The target is a DUF3168 domain-containing protein from Pseudomonadota.

Target sequence: MRTTVYARLFDRLADLIPSLQSAHAGAVFCAPPRIPDDMAVYCHIAAVEGDMRLIELADDNQKKGAVMPAPWLKLRVDMANKLAEVLEMEDTFGYQVIYTGGSAVNPRRAQINMFAMNWLQVMVNFELCFQPADVSVAA

Starting minibinder: GLRERIKEYERQLLELIKEVQKILPGSGAEYILKRLLRIMEKVVENADKMSEEEVLDKLEHAIELAESVVKSFKKDMEELKKEQ

Backbone model:
């Protein structure tokens, strides 16, 4: 059984993004909400280098006056080893970066990756699926 | 009546939020449960524009999703604890 947070991150990303293996840098995907009046989730493939991907995940936070954190995550995805990890996170509480100069410098690394793991599992529970996006409605 | 049913759904969601917070404050599960609470609040705000049945169906659906979230969250936390 794949038991680490990082393996679970990968497995859930692979479930949610069917095109992850074949996606090109610059591609944008959207998972429409399954809950009335909820937000869509967007995925941007920021880079592809061999078996490594950089992806960005964000709620569509166009709602004015929202008081809940609207997370944005940048993740590194290792297709060869089937692992993923958060590199950066931003929400209404602030911006976090995990590595500086290749060294993990953020004491909240484990908590941030666990947040992402939990959030991705919610998307899986809601049976969300990232499909090629029509970017005409993106802000 | 309708108000009593709405209050019960709100109580149920608040209890689920408390369960998640006791296990791990600031989790992705907590984030989505609070978002579901806000969605319920919006349904209640627009209740005049819907039938009673529509309001209750939306609230019940939100609770079912919230329960699914908590179940999966607890499973994740239990499994990670066993791996330590």
């Amino acid at each position: 059984m794949r038991t680490t947070v990082y393996a679970r991150l990968f497995d859930r990303l692979a479930d949610l993004i069917p095109s992850l293996q074949s996606a090109h840098a610059g591609a944008v995907f959207c998972a429409p909400p399954r809950i009335p009046d909820d937000m869509a989730v967007y995925c941007h493939i920021a880079a592809v280098e061999g078996d490594m991907r950089l992806i960005e995940l964000a709620d569509d936070n166009q709602k004015k006056g929202a008081v809940m954190p609207a997370p944005w995550l940048k993740l590194r995805v290792d297709m060869a080893n089937k692992l993923a990890e958060v590199l950066e996170m931003e929400d209404t509480f602030g911006y976090q970066v995990i590595y500086t100069g290749g060294s993990a410098v953020n004491p909240r690394r484990a908590q941030i990756n666990m947040f992402a793991m939990n959030w991705l599992q919610v998307m899986v529970n809601f049976e969300l699926c990232f499909q090629p996006a029509d970017v005409s409605v993106a802000a | 009546g309708l108000r009593e049913r709405i209050k019960e759904y709100e109580r149920q969601l608040l209890e689920l939020i408390k369960e998640v917070q006791k296990i791990l404050p600031g989790s992705g599960a907590e984030y989505i449960l609070k978002r579901l609470l806000r969605i319920m609040e919006k349904v209640v705000e627009n209740a005049d524009k819907m039938s009673e049945e529509e309001v209750l169906d939306k609230l019940e659906h939100a609770i079912e999703l919230a329960e699914s979230v908590v179940k999966s969250f607890k499973k994740d936390m239990e499994e990670l604890k066993k791996e330590q």

Every structure and outcome here comes from prediction, and none has been measured.

## Mutant 1: A29N

Q: What happens with A29N, in the binder's second helix?

A: It scores far below the start, which remains the working design. Alanine only grazes target N118, and with asparagine the binder cannot be placed reliably. The larger amide may lack room.

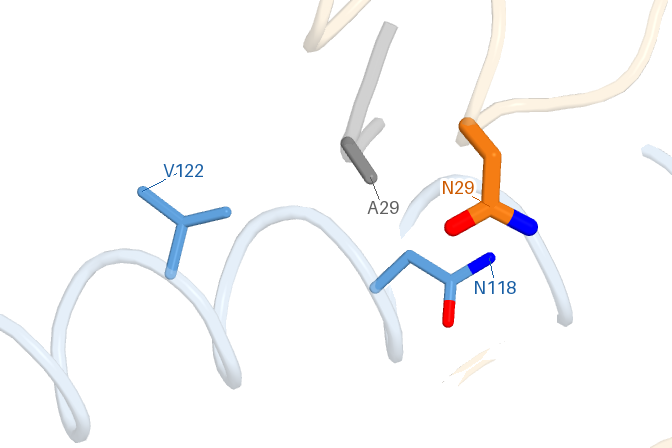
A29N beside target N118 and V122, with the old side chain gray, the new one orange and target residues blue. Each close-up shows one of several predicted models, with close polar atoms joined by dashes; the text follows the consensus of the predictions, so the two can differ.

## Mutant 2: E79H

Q: How does E79H fare in the binder's third helix?

A: It is predicted to be very damaging and is dropped. Glutamate forms a salt bridge with target R8, while the mutant has no dependable binding mode. A largely neutral ring may be a poor partner for that arginine.

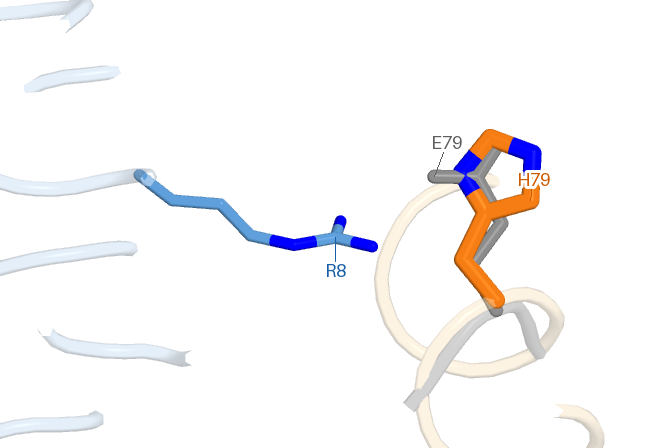
E79H, laid onto the earlier pose, near target R8.

## Mutant 3: A62L

Q: What does A62L do, earlier in the same helix?

A: It scores above the start and becomes the working design. Alanine has no consistent partner, whereas leucine just reaches target I35. Extending the binder's hydrophobic face plausibly helps, though the contact is light.

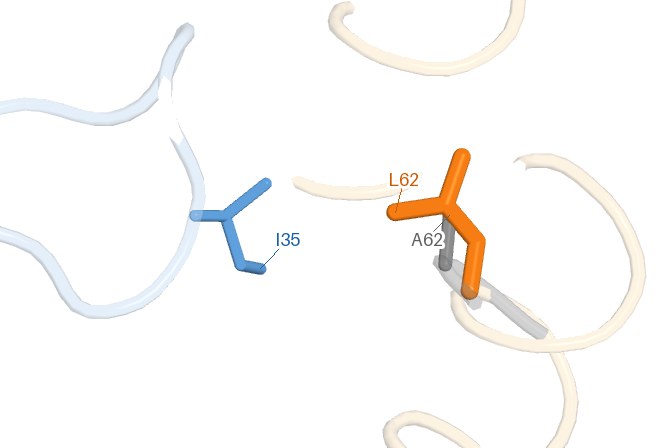
A62L near target I35.

## Mutant 4: E79Q

Q: What if binder position 79 takes an amide, as in E79Q?

A: The swap is predicted to be tolerated, scoring about level, and is not kept. The salt bridge to target R8 fades to a light touch, while binder D76 gains a backbone hydrogen bond with that arginine. Charge here seems dispensable, so histidine's cost may lie in its shape.

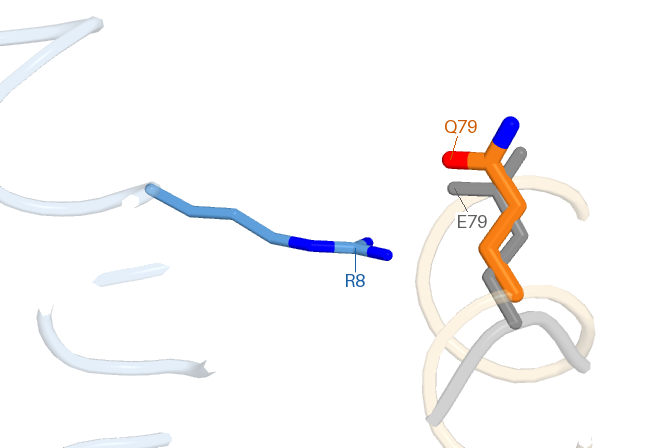
E79Q beside target R8.

## Mutant 5: D76Y

Q: How does D76Y, one helical turn away, compare?

A: It is far inferior by the score, so aspartate stays. D76 forms salt bridges with target R8 and R12 and rests against M117; with tyrosine, no trustworthy complex emerges. The arginine pair probably favors a compact acid over a bulky neutral ring.

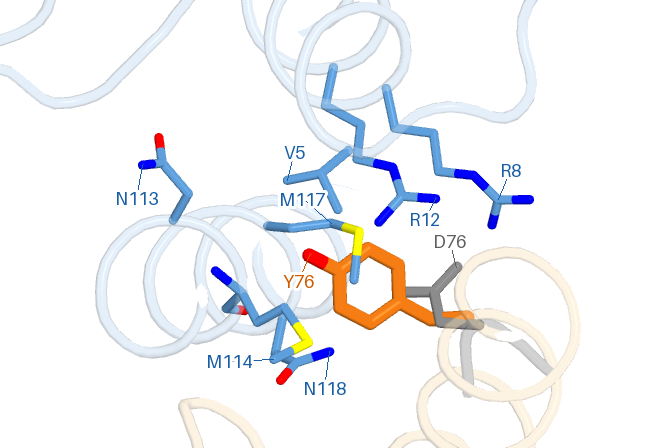
D76Y, laid onto the earlier pose, among target residues including R8, R12 and M117.

## Mutant 6: S27L

Q: What follows from S27L, in the loop before the binder's second helix?

A: The mutant scores far below the working design and is set aside. Serine brushes target F115 and N118. Leucine instead meets target R108, Q111 and I112 as the binder shifts, separating binder Y31 from target F115 and binder I32 from target F126. The new contacts apparently cannot compensate.

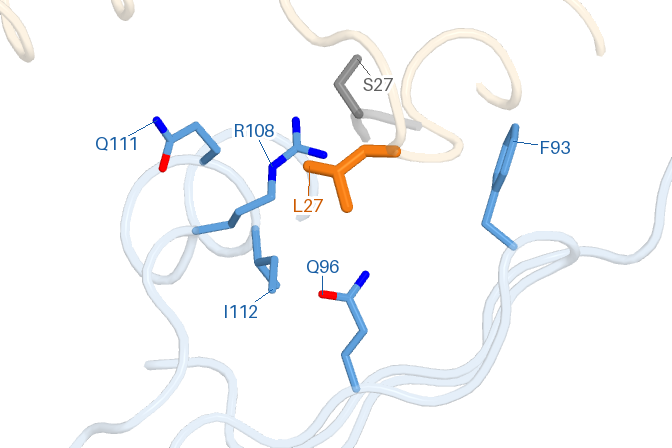
S27L near target R108, Q111 and I112, with the old binder laid onto the new pose.

## Mutant 7: F73Y

Q: What does adding a hydroxyl with F73Y do in the binder's third helix?

A: It is predicted to be highly damaging, and phenylalanine stays. F73 lies against target N118. Tyrosine also reaches target M114, but the binder moves, and its I32 trades target V122 and F126 for F115 and N118. Accommodating the polar hydroxyl may force this rearrangement.

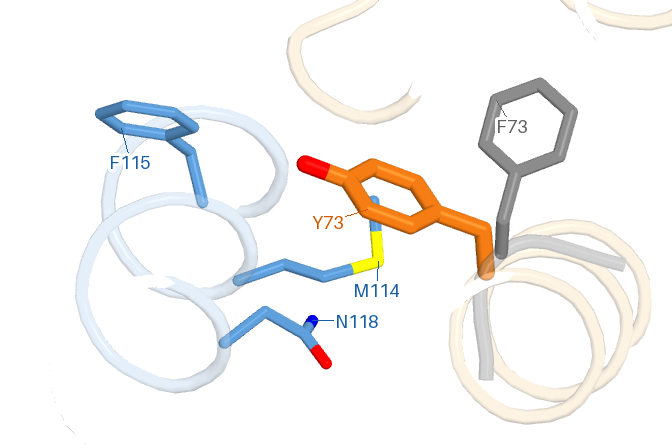
F73Y near target M114, F115 and N118, with the old binder laid onto the new pose.

## Mutant 8: A29S

Q: Back in the binder's second helix, how does A29S fare?

A: Superior by the score, it joins A62L in the working design. Serine keeps alanine's light touch on target N118 and also skims V122. These faint contacts explain little, although serine's small size may let it fit where asparagine does not.

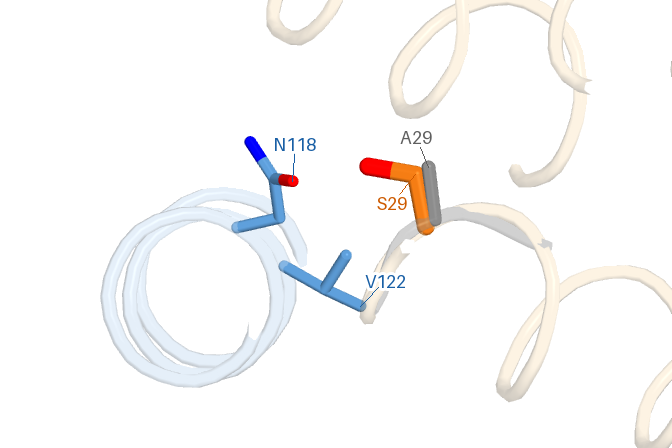
A29S beside target N118 and V122.

## Mutant 9: K42N

Q: What comes of removing a charge with K42N, farther along that helix?

A: It scores about level with the working design, which keeps lysine. Neither side chain holds a steady contact with the target here, which probably explains the indifference.

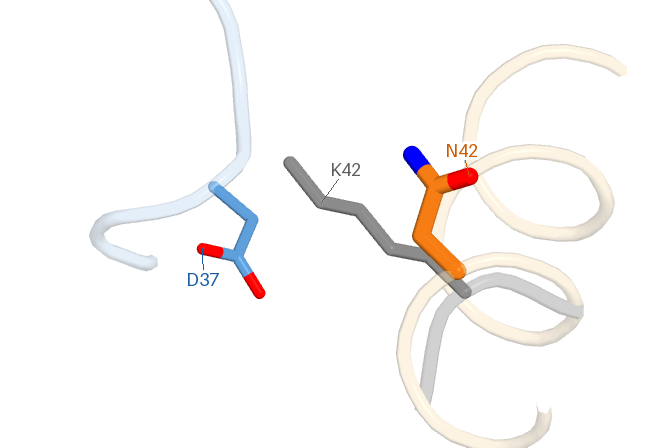
K42N near target D37.

## Mutant 10: L80Y

Q: How does L80Y fare, late in the binder's third helix?

A: It scores far below the working design, so leucine remains. L80 nestles against target V5 and M117, whereas tyrosine leans on M114. Binder D76 also loses its salt bridge to target R8, suggesting that the larger ring disturbs its neighbors.

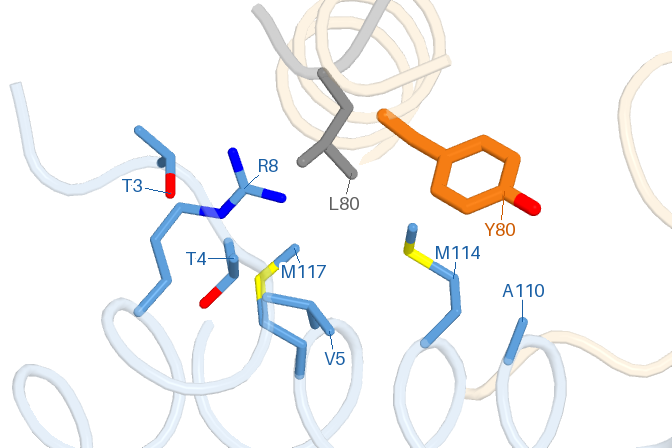
L80Y among target residues including V5, R8, M114 and M117.

## Mutant 11: Y31L

Q: And the opposite exchange, Y31L, in the binder's second helix?

A: The prediction is severe damage, and tyrosine is retained. Y31 hydrogen-bonds to target D59 and fits against P71, F115 and W119. Leucine keeps only target P71 and F115, so the site seems to reward both a broad ring and a polar tip.

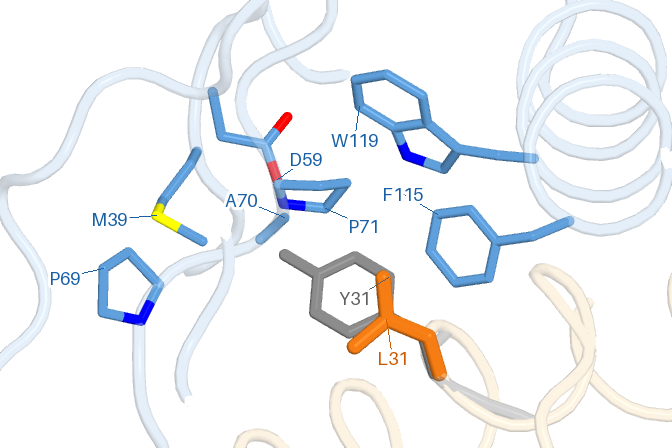
Y31L with target residues including D59, P71, F115 and W119.

## Mutant 12: S68F

Q: What does S68F do in the middle of the binder's third helix?

A: Far inferior by the score, it is discarded. Serine engages target N125 through backbone and side-chain hydrogen bonds, while phenylalanine merely rests against it. Binder S72 also loses target Q121. Bulk appears to be a poor substitute for these polar links.

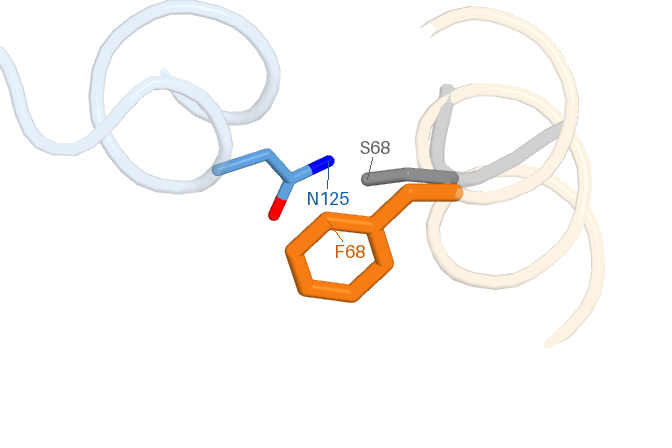
S68F beside target N125.

## Mutant 13: S29P

Q: What about S29P, near the beginning of the binder's second helix?

A: It scores far below the working design, and serine stays. Serine's light touches on target N118 and V122 become firmer contact with N118, but binder S68 loses its backbone hydrogen bond to target N125. Proline's rigid ring may alter how the helices sit.

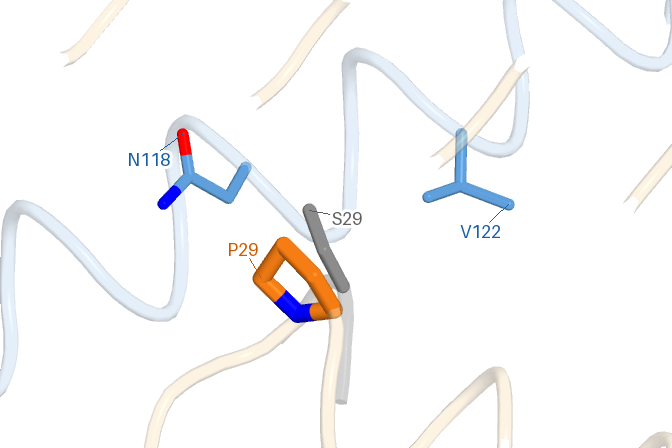
S29P near target N118 and V122.

## Mutant 14: L36S

Q: How does L36S, midway along that helix, compare?

A: It is predicted to be strongly damaging and is not adopted. Leucine lies against target F126, while serine makes no lasting contact, and binder V69 loses that ring too. A short polar group likely leaves this hydrophobic patch poorly covered.

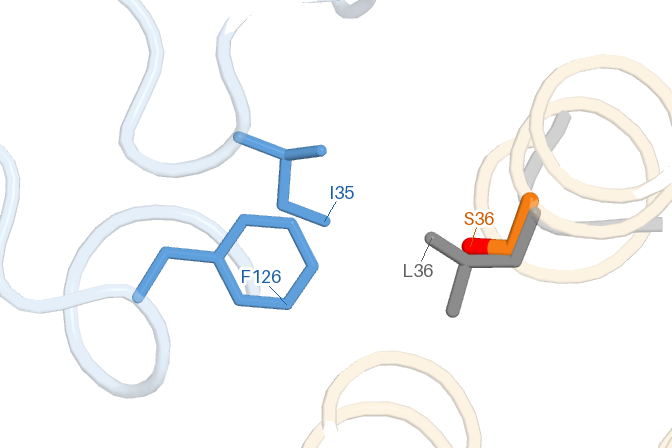
L36S near target I35 and F126.

## Mutant 15: G26I

Q: What happens when G26I adds a side chain to the loop before that helix?

A: The mutant is far inferior by the score, so glycine stays. G26 just grazes target F115, and with isoleucine the binder's placement becomes uncertain. The loop may need glycine's small size or its unusual backbone angles.

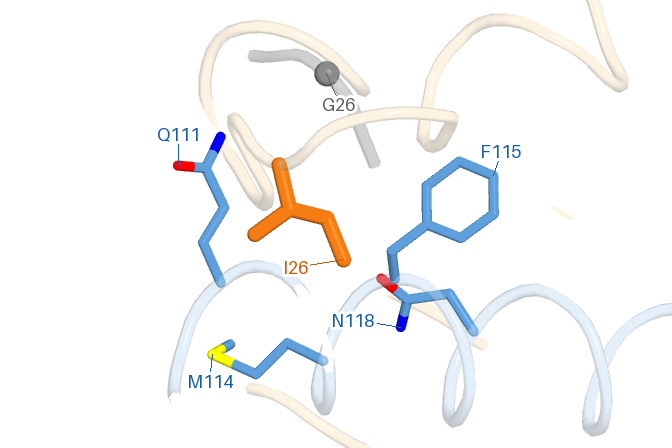
G26I, laid onto the earlier pose, near target Q111, M114, F115 and N118.

## Mutant 16: L65Q

Q: Where does L65Q, in the binder's third helix, rank?

A: It scores below the working design, which keeps leucine. L65 contacts target R34, I35 and F126, and glutamine retains the latter two. Its polar amide presumably suits those greasy side chains less well, and binder S68 also loses its backbone hydrogen bond to target N125.

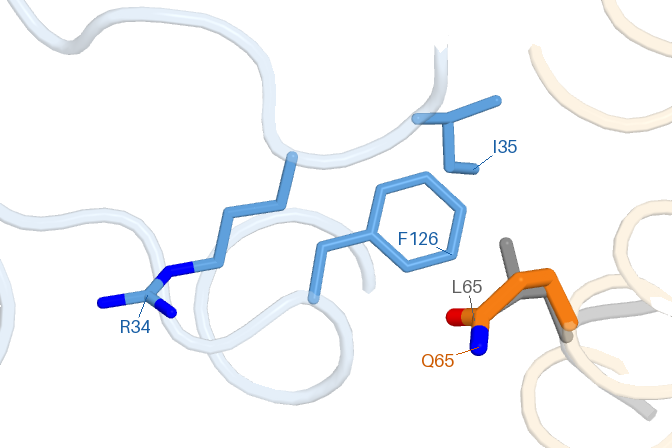
L65Q beside target R34, I35 and F126.

## Mutant 17: I32G

Q: What does removing a side chain with I32G do in the binder's second helix?

A: The swap is predicted to be advantageous and enters the working design. Isoleucine presses against target W119, V122 and F126, which glycine only skims. Meanwhile, binder R35 gains contacts with target M68 and W119 and a hydrogen bond to the backbone of target M39. The freed space may let that arginine settle closer, outweighing glycine's usual cost in a helix.

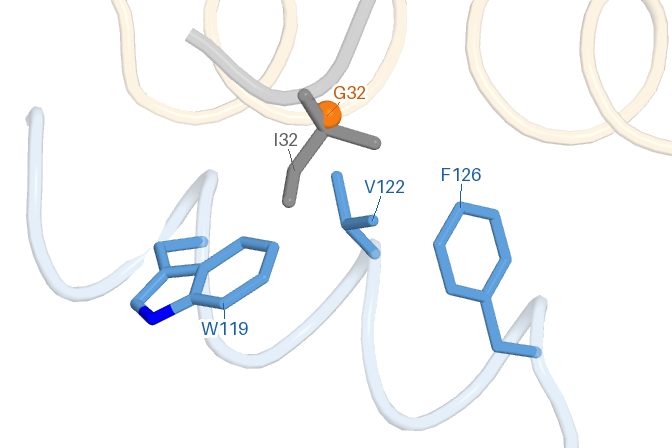
I32G beside target W119, V122 and F126.

## What the target wants

The best design carries A29S+I32G+A62L and scores far above the start.

Its sequence: GLRERIKEYERQLLELIKEVQKILPGSGSEYGLKRLLRIMEKVVENADKMSEEEVLDKLEHLIELAESVVKSFKKDMEELKKEQ

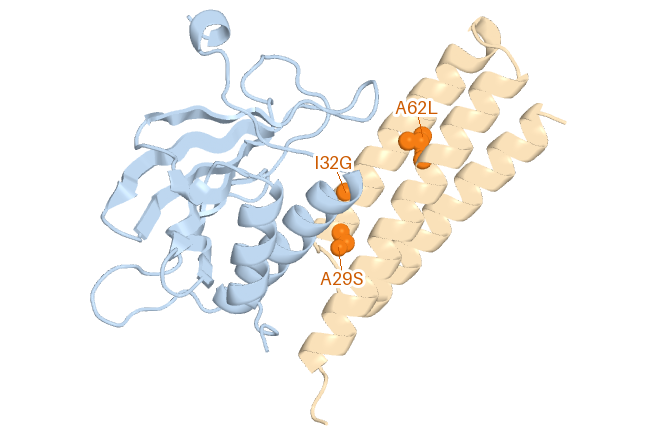
The whole final complex, with the target pale blue, the binder pale orange and the swaps A29S+I32G+A62L as orange spheres.

The predictions favor a binder that presents its second and third helices to the target. On the second, Y31 supplies a ring against target F115 and W119 and a hydrogen bond to D59, while binder R35 forms salt bridges with target D38 and D59. Leucines at binder positions 36, 62 and 65 suit the hydrophobic patch around target I35 and F126, where polar replacements at 36 and 65 score lower.

Along the third helix, the predictions favor serine at 68 for hydrogen bonding to target N125, phenylalanine at 73, aspartate at 76 for target R8 and R12, and leucine at 80 against target V5 and M117. Binder position 79 accepts glutamate or glutamine but not histidine, and 42 tolerates losing its charge.

Elsewhere on the binder, small residues are favored: glycine at 26 and 32, and serine at 27 and 29. The predictions argue against bulk in that loop, asparagine or proline at 29, and new or larger rings at 68, 73, 76 and 80, even when they bring new contacts.